Target, a FimD/PapC C-terminal domain-containing protein from Enterobacterales: MPDNAEAVQSTQYATLTEGAIGYRKFNVIEGQKILATITLADNSYPPFGASVTNKSNKEVGIVSDKGFVYLAGINPLESLDVLWGDDTRCHIQLPEKIDGTMANVMLLPCK

Starting antibody Fv: VH: EVQLVESGGGLVQPGGSLRLSCAASGYTYDKDSIHWVRQAPGKGLEWIGGILFKILLTIFSPKFKGRFTISADTSKNTAYLQMNSLRAEDTAVYYCARLNLGGTAKYWGQGTLVTVSS VL: DIQMTQSPSSLSASVGDRVTITCRASSSIGDWALHWYQQKPGKAPKLLIYSASKLHSGVPSRFSGSRSGTDFTLTISSLQPEDFATYYCQQYTSRTTFGQGTKVEIK

Predicted complex (target, then binder):
Amino acid sequence: MPDNAEAVQSTQYATLTEGAIGYRKFNVIEGQKILATITLADNSYPPFGASVTNKSNKEVGIVSDKGFVYLAGINPLESLDVLWGDDTRCHIQLPEKIDGTMANVMLLPCK
Amino acid sequence: EVQLVESGGGLVQPGGSLRLSCAASGYTYDKDSIHWVRQAPGKGLEWIGGILFKILLTIFSPKFKGRFTISADTSKNTAYLQMNSLRAEDTAVYYCARLNLGGTAKYWGQGTLVTVSS
Amino acid sequence: DIQMTQSPSSLSASVGDRVTITCRASSSIGDWALHWYQQKPGKAPKLLIYSASKLHSGVPSRFSGSRSGTDFTLTISSLQPEDFATYYCQQYTSRTTFGQGTKVEIK
């Protein structure tokens, strides 16, 4: 379990909610919310601050230490992009069941 | 033009505390982060930690976690390094640097000297 | 955490020499994660090479970077007087670390 998991979850959730307040308050947190660790093909992690976006280019999470991320507004079977650097990216295919929690952080390979 | 200016360095006694500031100008929202790196006299670069301004998310070297904290005031475009329980080995020039998402530090301040001495 | 072992710690060279400096990562990292800096006395570090081999804007073409396995190399093809400095590698995968530095001195 990554260090500061509780603080990371609170920070990322507050950012997503705060940025949407007054516009889409009732619709901002549609979809599911999970805790996950994103891994790369070589078993390393995306860097601190890497952006996770959906197909509509909406940011659904920001990677923290050792690939840990709070993802919000995601749906089963959805494709996500993880982006960092000038044009370095990889893709996540969400499974049918998405149920990552603090006790059972979901592992998401990014290819 | 991006500029970073450190301030708040000086002489402090062992066991004391000091807060450094890193004022950034020309900074725009682009997911960059501000990091603190120190260099003891005659020694190499040592990373302390960083903060992502957009969401105030921090990351730390395990060596400094607990004694040092990083914060920011986004309205002032300024990051802070709070150093507590200072020791002689904390004597160094303290730099702030702006890192892009790939971890590349294109922009550095000129550094502020912290001397921890009786 | 990933350790970066930089070698040599110092070297002496003459203007015109080819200089190589190596950083070895303790485990495999992507090219995107490795960067090189130059630092002159009393100055902040200056970016030279990013993503292992990409030359930063304004950096002379005599500087280059390459990789073989876990070994990353900075090369100065023909050393100039302004190149006498200390050089650092940096890895940035999750947390960042710097190599110990290589001081390049005039012979």
């Amino acid at each position: 379990m990554p260090d500061n998991a509780e603080a990371v979850q609170s920070t990322q959730y507050a950012t997503l909610t705060e940025g949407a307040i007054g516009y889409r308050k009732f619709n901002v947190i549609e979809g599911q919310k999970i805790l996950a660790t994103i891994t790369l093909a070589d078993n390393s992690y995306p860097p601190f601050g890497a952006s996770v976006t959906n197909k509509s280019n909406k940011e659904v999470g920001i990677v923290s230490d050792k690939g840990f991320v709070y993802l919000a507004g995601i749906n089963p079977l959805e494709s996500l992009d993880v982006l960092w650097g000038d044009d370095t990216r990889c893709h996540i295919q969400l499974p049918e069941k998405i149920d990552g929690t603090m006790a059972n952080v979901m592992l998401l390979p990014c290819k | 033009e991006v500029q970073l200016v450190e301030s708040g360095g000086g002489l402090v006694q062992p066991g004391g505390s000091l807060r450094l500031s890193c004022a950034a100008s020309g900074y725009t929202y682009d997911k960059d982060s501000i990091h603190w790196v120190r260099q003891a006299p005659g020694k190499g670069l040592e990373w302390i930690g960083g903060i992502l301004f957009k969401i105030l998310l921090t990351i730390f070297s395990p060596k400094f976690k607990g004694r040092f904290t990083i914060s920011a005031d986004t309205s002032k475009n300024t990051a802070y390094l709070q150093m507590n329980s200072l020791r002689a080995e904390d004597t160094a020039v303290y730099y702030c640097a702006r890192l892009n998402l790939g971890g590349t530090a294109k922009y550095w301040g000129q550094g502020t000297l912290v001397t921890v001495s009786s | 955490d990933i350790q970066m072992t930089q070698s040599p710690s110092s070297l002496s060279a003459s203007v015109g020499d080819r200089v190589t400096i190596t950083c070895r990562a303790s485990s495999s990292i992507g090219d995107w994660a490795l960067h090189w800096y130059q630092q002159k006395p009393g100055k902040a570090p200056k970016l030279l090479i990013y993503s292992a081999s990409k030359l930063h804007s304004g950096v002379p073409s005599r500087f280059s970077g390459s990789r073989s396995g876990t070994d990353f190399t900075l090369t100065i093809s023909s050393l100039q007087p302004e190149d006498f400095a200390t050089y650092y590698c940096q890895q940035y995968t999750s947390r960042t670390t710097f190599g110990q530095g290589t001081k390049v001195e005039i012979k």

The site centres on the target's hydrophobic P47, F48, I62 and W84, along with acidic E59 and D65. Antibody residues are marked VH or VL, unmarked residues are the target's, and numbering is sequential along each chain. Every structure and binding verdict here comes from computation, not experiment.

## Mutant 1

What do VH L57H, VH I59Y and VH G102N do to the starting design? Predicted affinity is far lower. VH L57 and VH I59 originally lie against F48, which may suit aliphatic chains better than polar rings, but the mutant has no reliable pose to check.

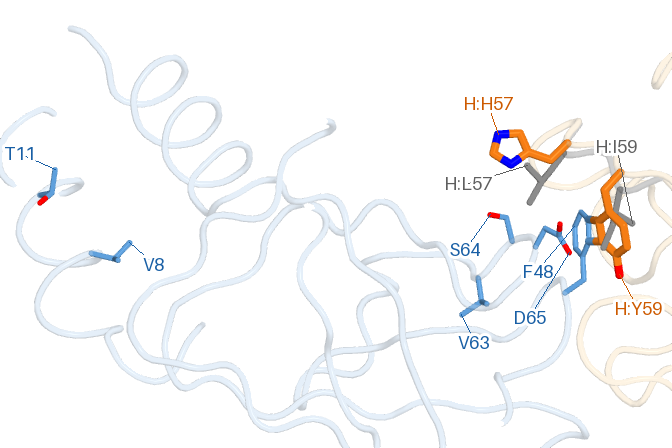
VH L57H and VH I59Y near F48, S64 and D65, with old side chains gray, new ones orange and target residues blue. Throughout, dashed lines are the polar contacts of just the one model drawn; the text counts only contacts that most of the models share.

## Mutant 2

How do VH L52V, VH I59M and VL R95N fare? They rank far lower. The original VH residues both touch F48, and VL R95 pairs with D65. The new contacts are uncertain, and no single change can be blamed.

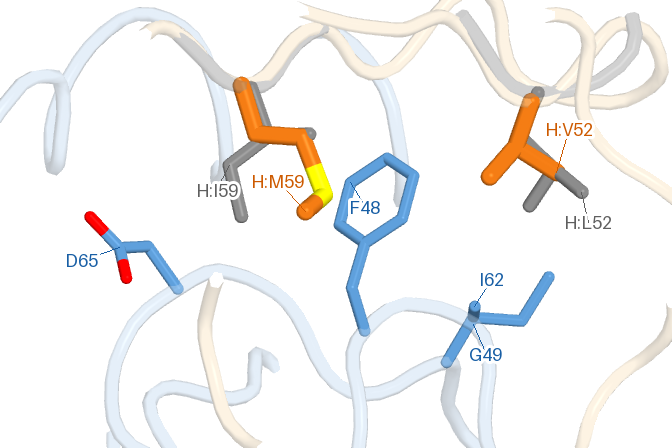
VH I59M and VH L52V on the earlier pose, beside F48, I62 and D65.

## Mutant 3

What about VH L52A, VH G102N and VL Y92H? The predicted effect is strongly negative. Smaller side chains may loosen the packing of VH L52 on F48 and I62, and of VL Y92 on P47, though no dependable pose emerges.

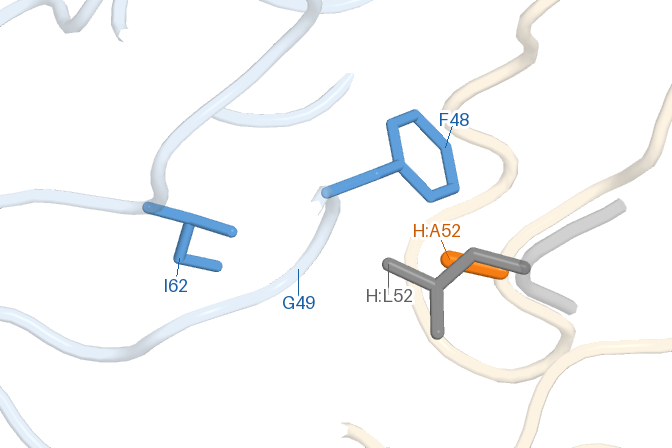
VH L52A beside F48, G49 and I62.

## Mutant 4

What follows from VH S33D, VL Y50T and VL T93D? The mutant is predicted to bind far more weakly. All three original residues only graze the target. Two added carboxylates may suit this partly acidic site poorly, but the mutant cannot be placed reliably.

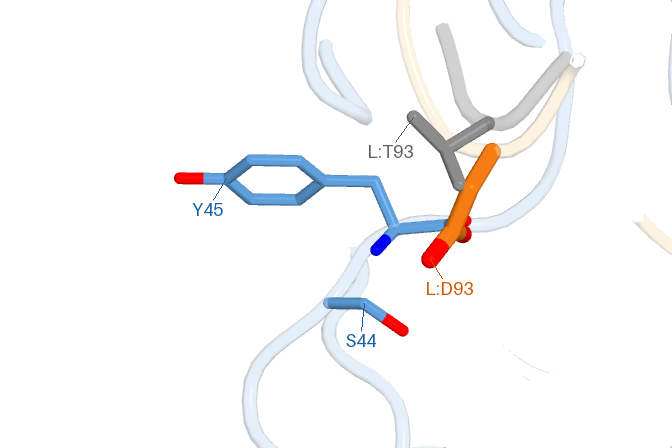
VL T93D on the earlier pose, near S44 and Y45.

## Mutant 5

Do VH K31N, VH G102T and VL Y92W matter? Predicted affinity is about the same. Tryptophan keeps the P47 contact and trades tyrosine's hydrogen bond to the F48 backbone for packing on F48, perhaps an even exchange. Both VH positions stay peripheral, and none of the changes is kept.

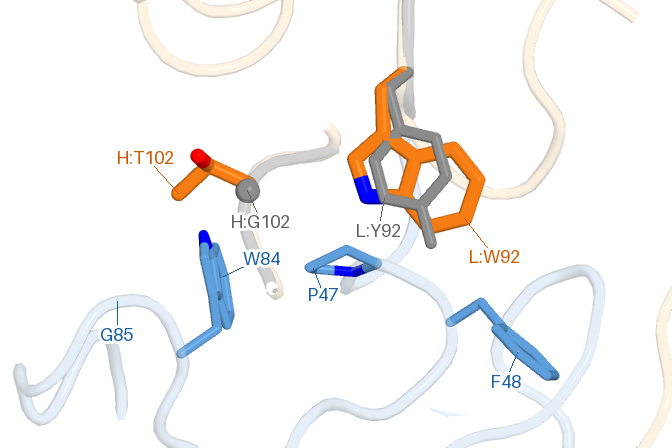
VL Y92W and VH G102T in the new pose, with P47, F48, W84 and G85.

## Mutant 6

Where do VH K31Q and VH I59A rank? Lower than the working design. Alanine probably cannot cover F48 and D65 as isoleucine does, although the pose is uncertain and the VH K31Q change may contribute.

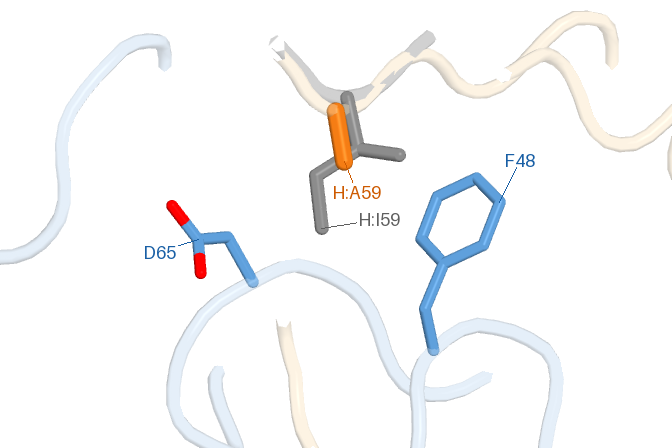
VH I59A on the earlier pose, beside F48 and D65.

## Mutant 7

What is the effect of VH Y29S and VH L99M? The predicted effect is roughly neutral. Neither position holds a steady target contact before or after, and the working design stays as it is.

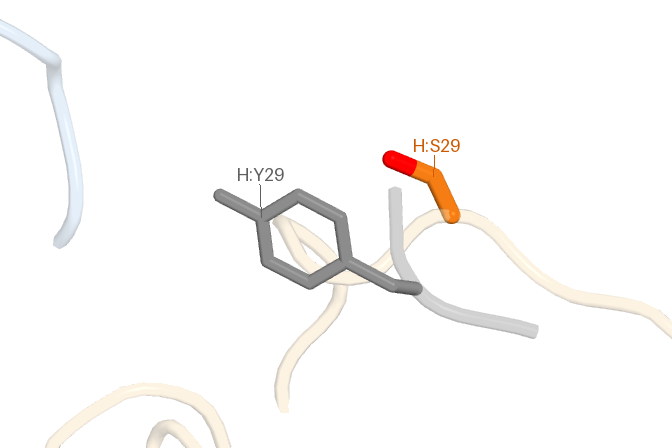
VH Y29S in the new pose, with no target residue close enough to draw.

## Mutant 8

How do VH L56R and VL S94E compare? The pair is predicted to bind worse. VL S94 hydrogen-bonds to D65 and the K66 backbone, while VH L56 has no steady partner. Glutamate might repel D65, but there is no trustworthy pose to show it.

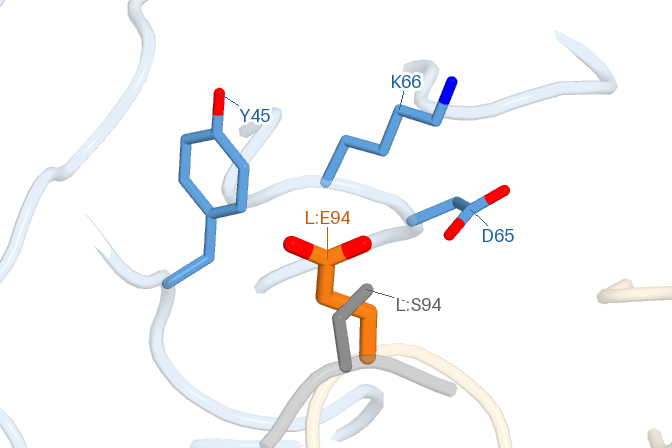
VL S94E near Y45, D65 and K66.

## Mutant 9

What happens with VH K54Y and VH L57F? Predicted affinity is lower. Tyrosine gives up lysine's E59 salt bridge and I62 packing, and meets Y23 instead. The pose shifts, with phenylalanine reaching T15 and L16 as well as F48 and S64. The added packing apparently fails to make up for what is lost.

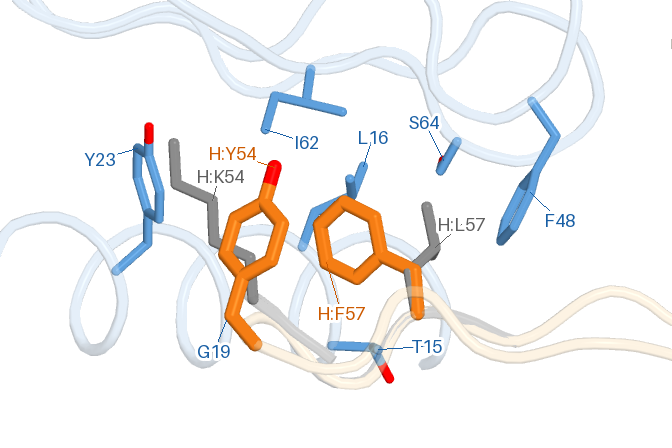
VH L57F and VH K54Y in the new pose, among T15, L16, Y23 and F48.

## Mutant 10

And VL Y50I with VL S94F? The predicted effect is negative. VL Y50 only brushes D86, whereas VL S94 has hydrogen bonds that a phenylalanine side chain cannot make. That is a possible cause, but the new contacts are unresolved.

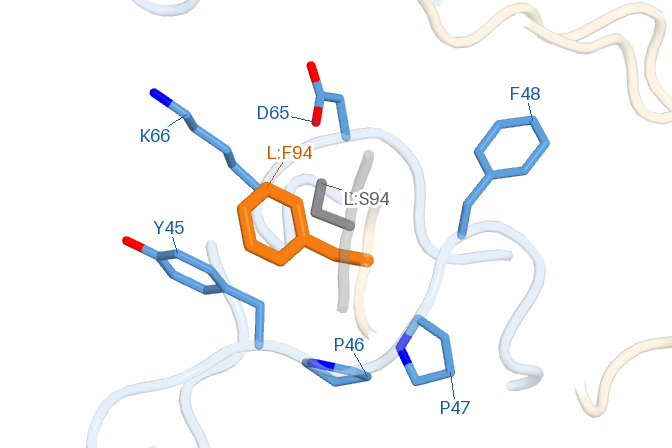
VL S94F near F48, D65 and K66.

## Mutant 11

What comes of VH K54R and VL T93V? The mutant is predicted to bind more tightly and becomes the working design. Arginine retains the E59 salt bridge and I62 packing, while valine settles against S44 where threonine only skimmed the target. Either the broader charged group or the new packing could be responsible.

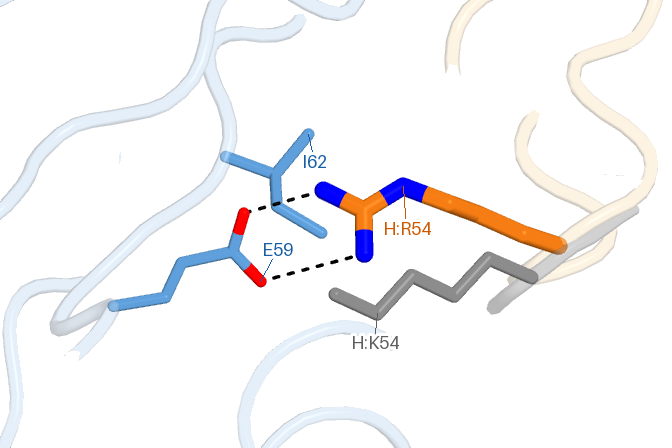
VH K54R beside E59 and I62.

## Mutant 12

How does this working design take VH T58F and VH I59L? The mutant ranks lower. Leucine still meets F48 and D65, and phenylalanine, like threonine, hardly reaches F48. The pose shifts, but the contacts do not explain the loss.

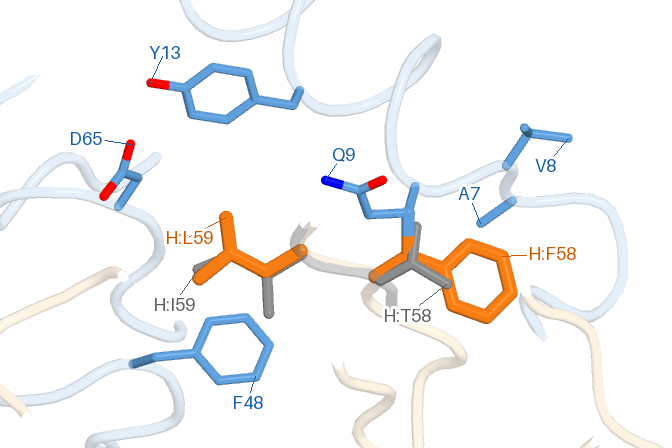
VH I59L and VH T58F in the new pose, near V8, F48 and D65.

## Mutant 13

What do VH L101T and VH T104I bring? Predicted affinity is higher, and both changes carry forward. VH T101 loses leucine's G49 contact but stays on W84 and hydrogen-bonds to the G85 backbone, suggesting that a small hydroxyl-bearing chain suits this spot. VH I55 also gains packing on T11. VH position 104 has no steady contact either way, though an indirect effect is possible.

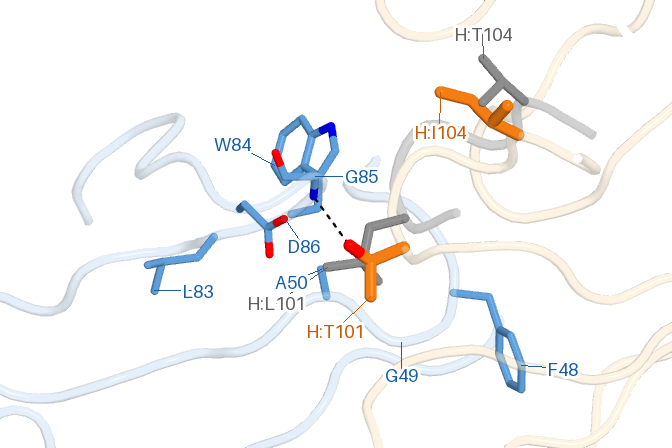
VH L101T and VH T104I, with G49, W84 and G85.

## Mutant 14

Where do VH G102S, VL R95G and VL T96A lead? The predicted effect is positive, and all three join the working design. Glycine removes a salt bridge to D65, but also a positive charge close to K66, and VL S94 loses its bond to the K66 backbone. VH S102 adds a faint touch on R89, while VL position 96 stays out of contact. Relief of repulsion may outweigh the lost bonds, though no change is isolated.

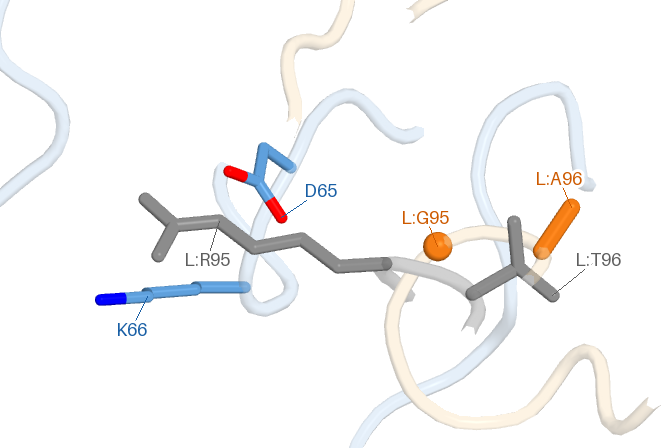
VL R95G and VL T96A, with D65 and K66.

## Mutant 15

How do VH L52A and VH R54I perform? They are predicted to bind more weakly. Alanine still touches F48, but isoleucine leaves E59 and I62 for Y23. VH K31 takes over the E59 bridge and VH L57 gains L16. This seemingly cannot offset the losses, which include VH I55 on T15, VH L57 on V8 and the salt bridge from VH K65 to D3.

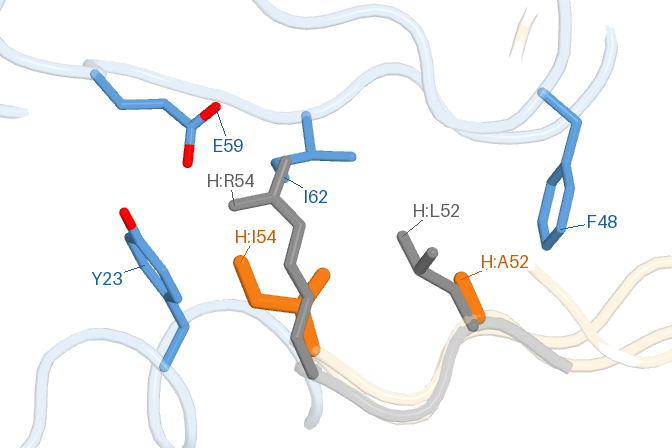
VH R54I and VH L52A in the new pose, with Y23, F48, E59 and I62.

## Mutant 16

What results from VH R54Y and VH L56F? Predicted affinity is lower. The pose shifts: tyrosine merely grazes Y23, and VH position 56 loses its light touch on T11. Again VH K31 picks up E59 while the same T15, V8 and D3 contacts disappear, suggesting that this substitute bridge does not replace the arginine.

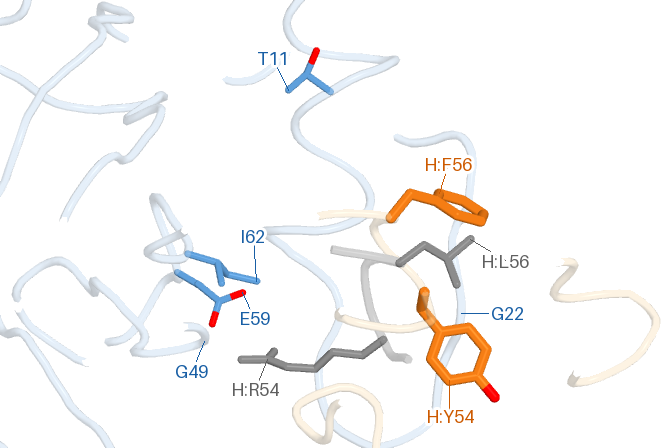
VH R54Y and VH L56F, with T11, E59 and I62.

## What the target wants

The best design is mutant 14, which ranks far higher than the start and has a confidently predicted interface. It carries VH K54R, VH L101T, VH G102S, VH T104I, VL T93V, VL R95G and VL T96A.

Final design: VH: EVQLVESGGGLVQPGGSLRLSCAASGYTYDKDSIHWVRQAPGKGLEWIGGILFRILLTIFSPKFKGRFTISADTSKNTAYLQMNSLRAEDTAVYYCARLNTSGIAKYWGQGTLVTVSS VL: DIQMTQSPSSLSASVGDRVTITCRASSSIGDWALHWYQQKPGKAPKLLIYSASKLHSGVPSRFSGSRSGTDFTLTISSLQPEDFATYYCQQYVSGATFGQGTKVEIK

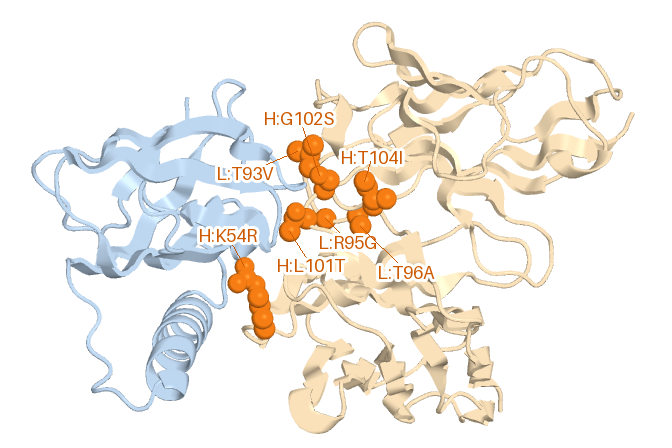
The final complex, with the target pale blue, the antibody pale orange and changed side chains as orange spheres.

The predictions favor an aliphatic core: VH L52, VH L57 and VH I59 around F48, with VH I55 on I62 and T15. Aromatic VL W32 and VL Y92 cover P47, the former also meeting W84 and R89. Around this core they favor a long positive side chain at VH 54 for E59, VH K65 opposite D3, and threonine at VH 101 for W84 and the G85 backbone. Valine at VL 93 and glycine at VL 95, near K66, belong to favored combinations.

They disfavor combinations that reshape the aliphatic cluster on F48, remove the charge at VH 54, put glutamate or phenylalanine at VL 94, or add aspartates at the rim. Every mutant combines changes, so these preferences for single positions remain inferences.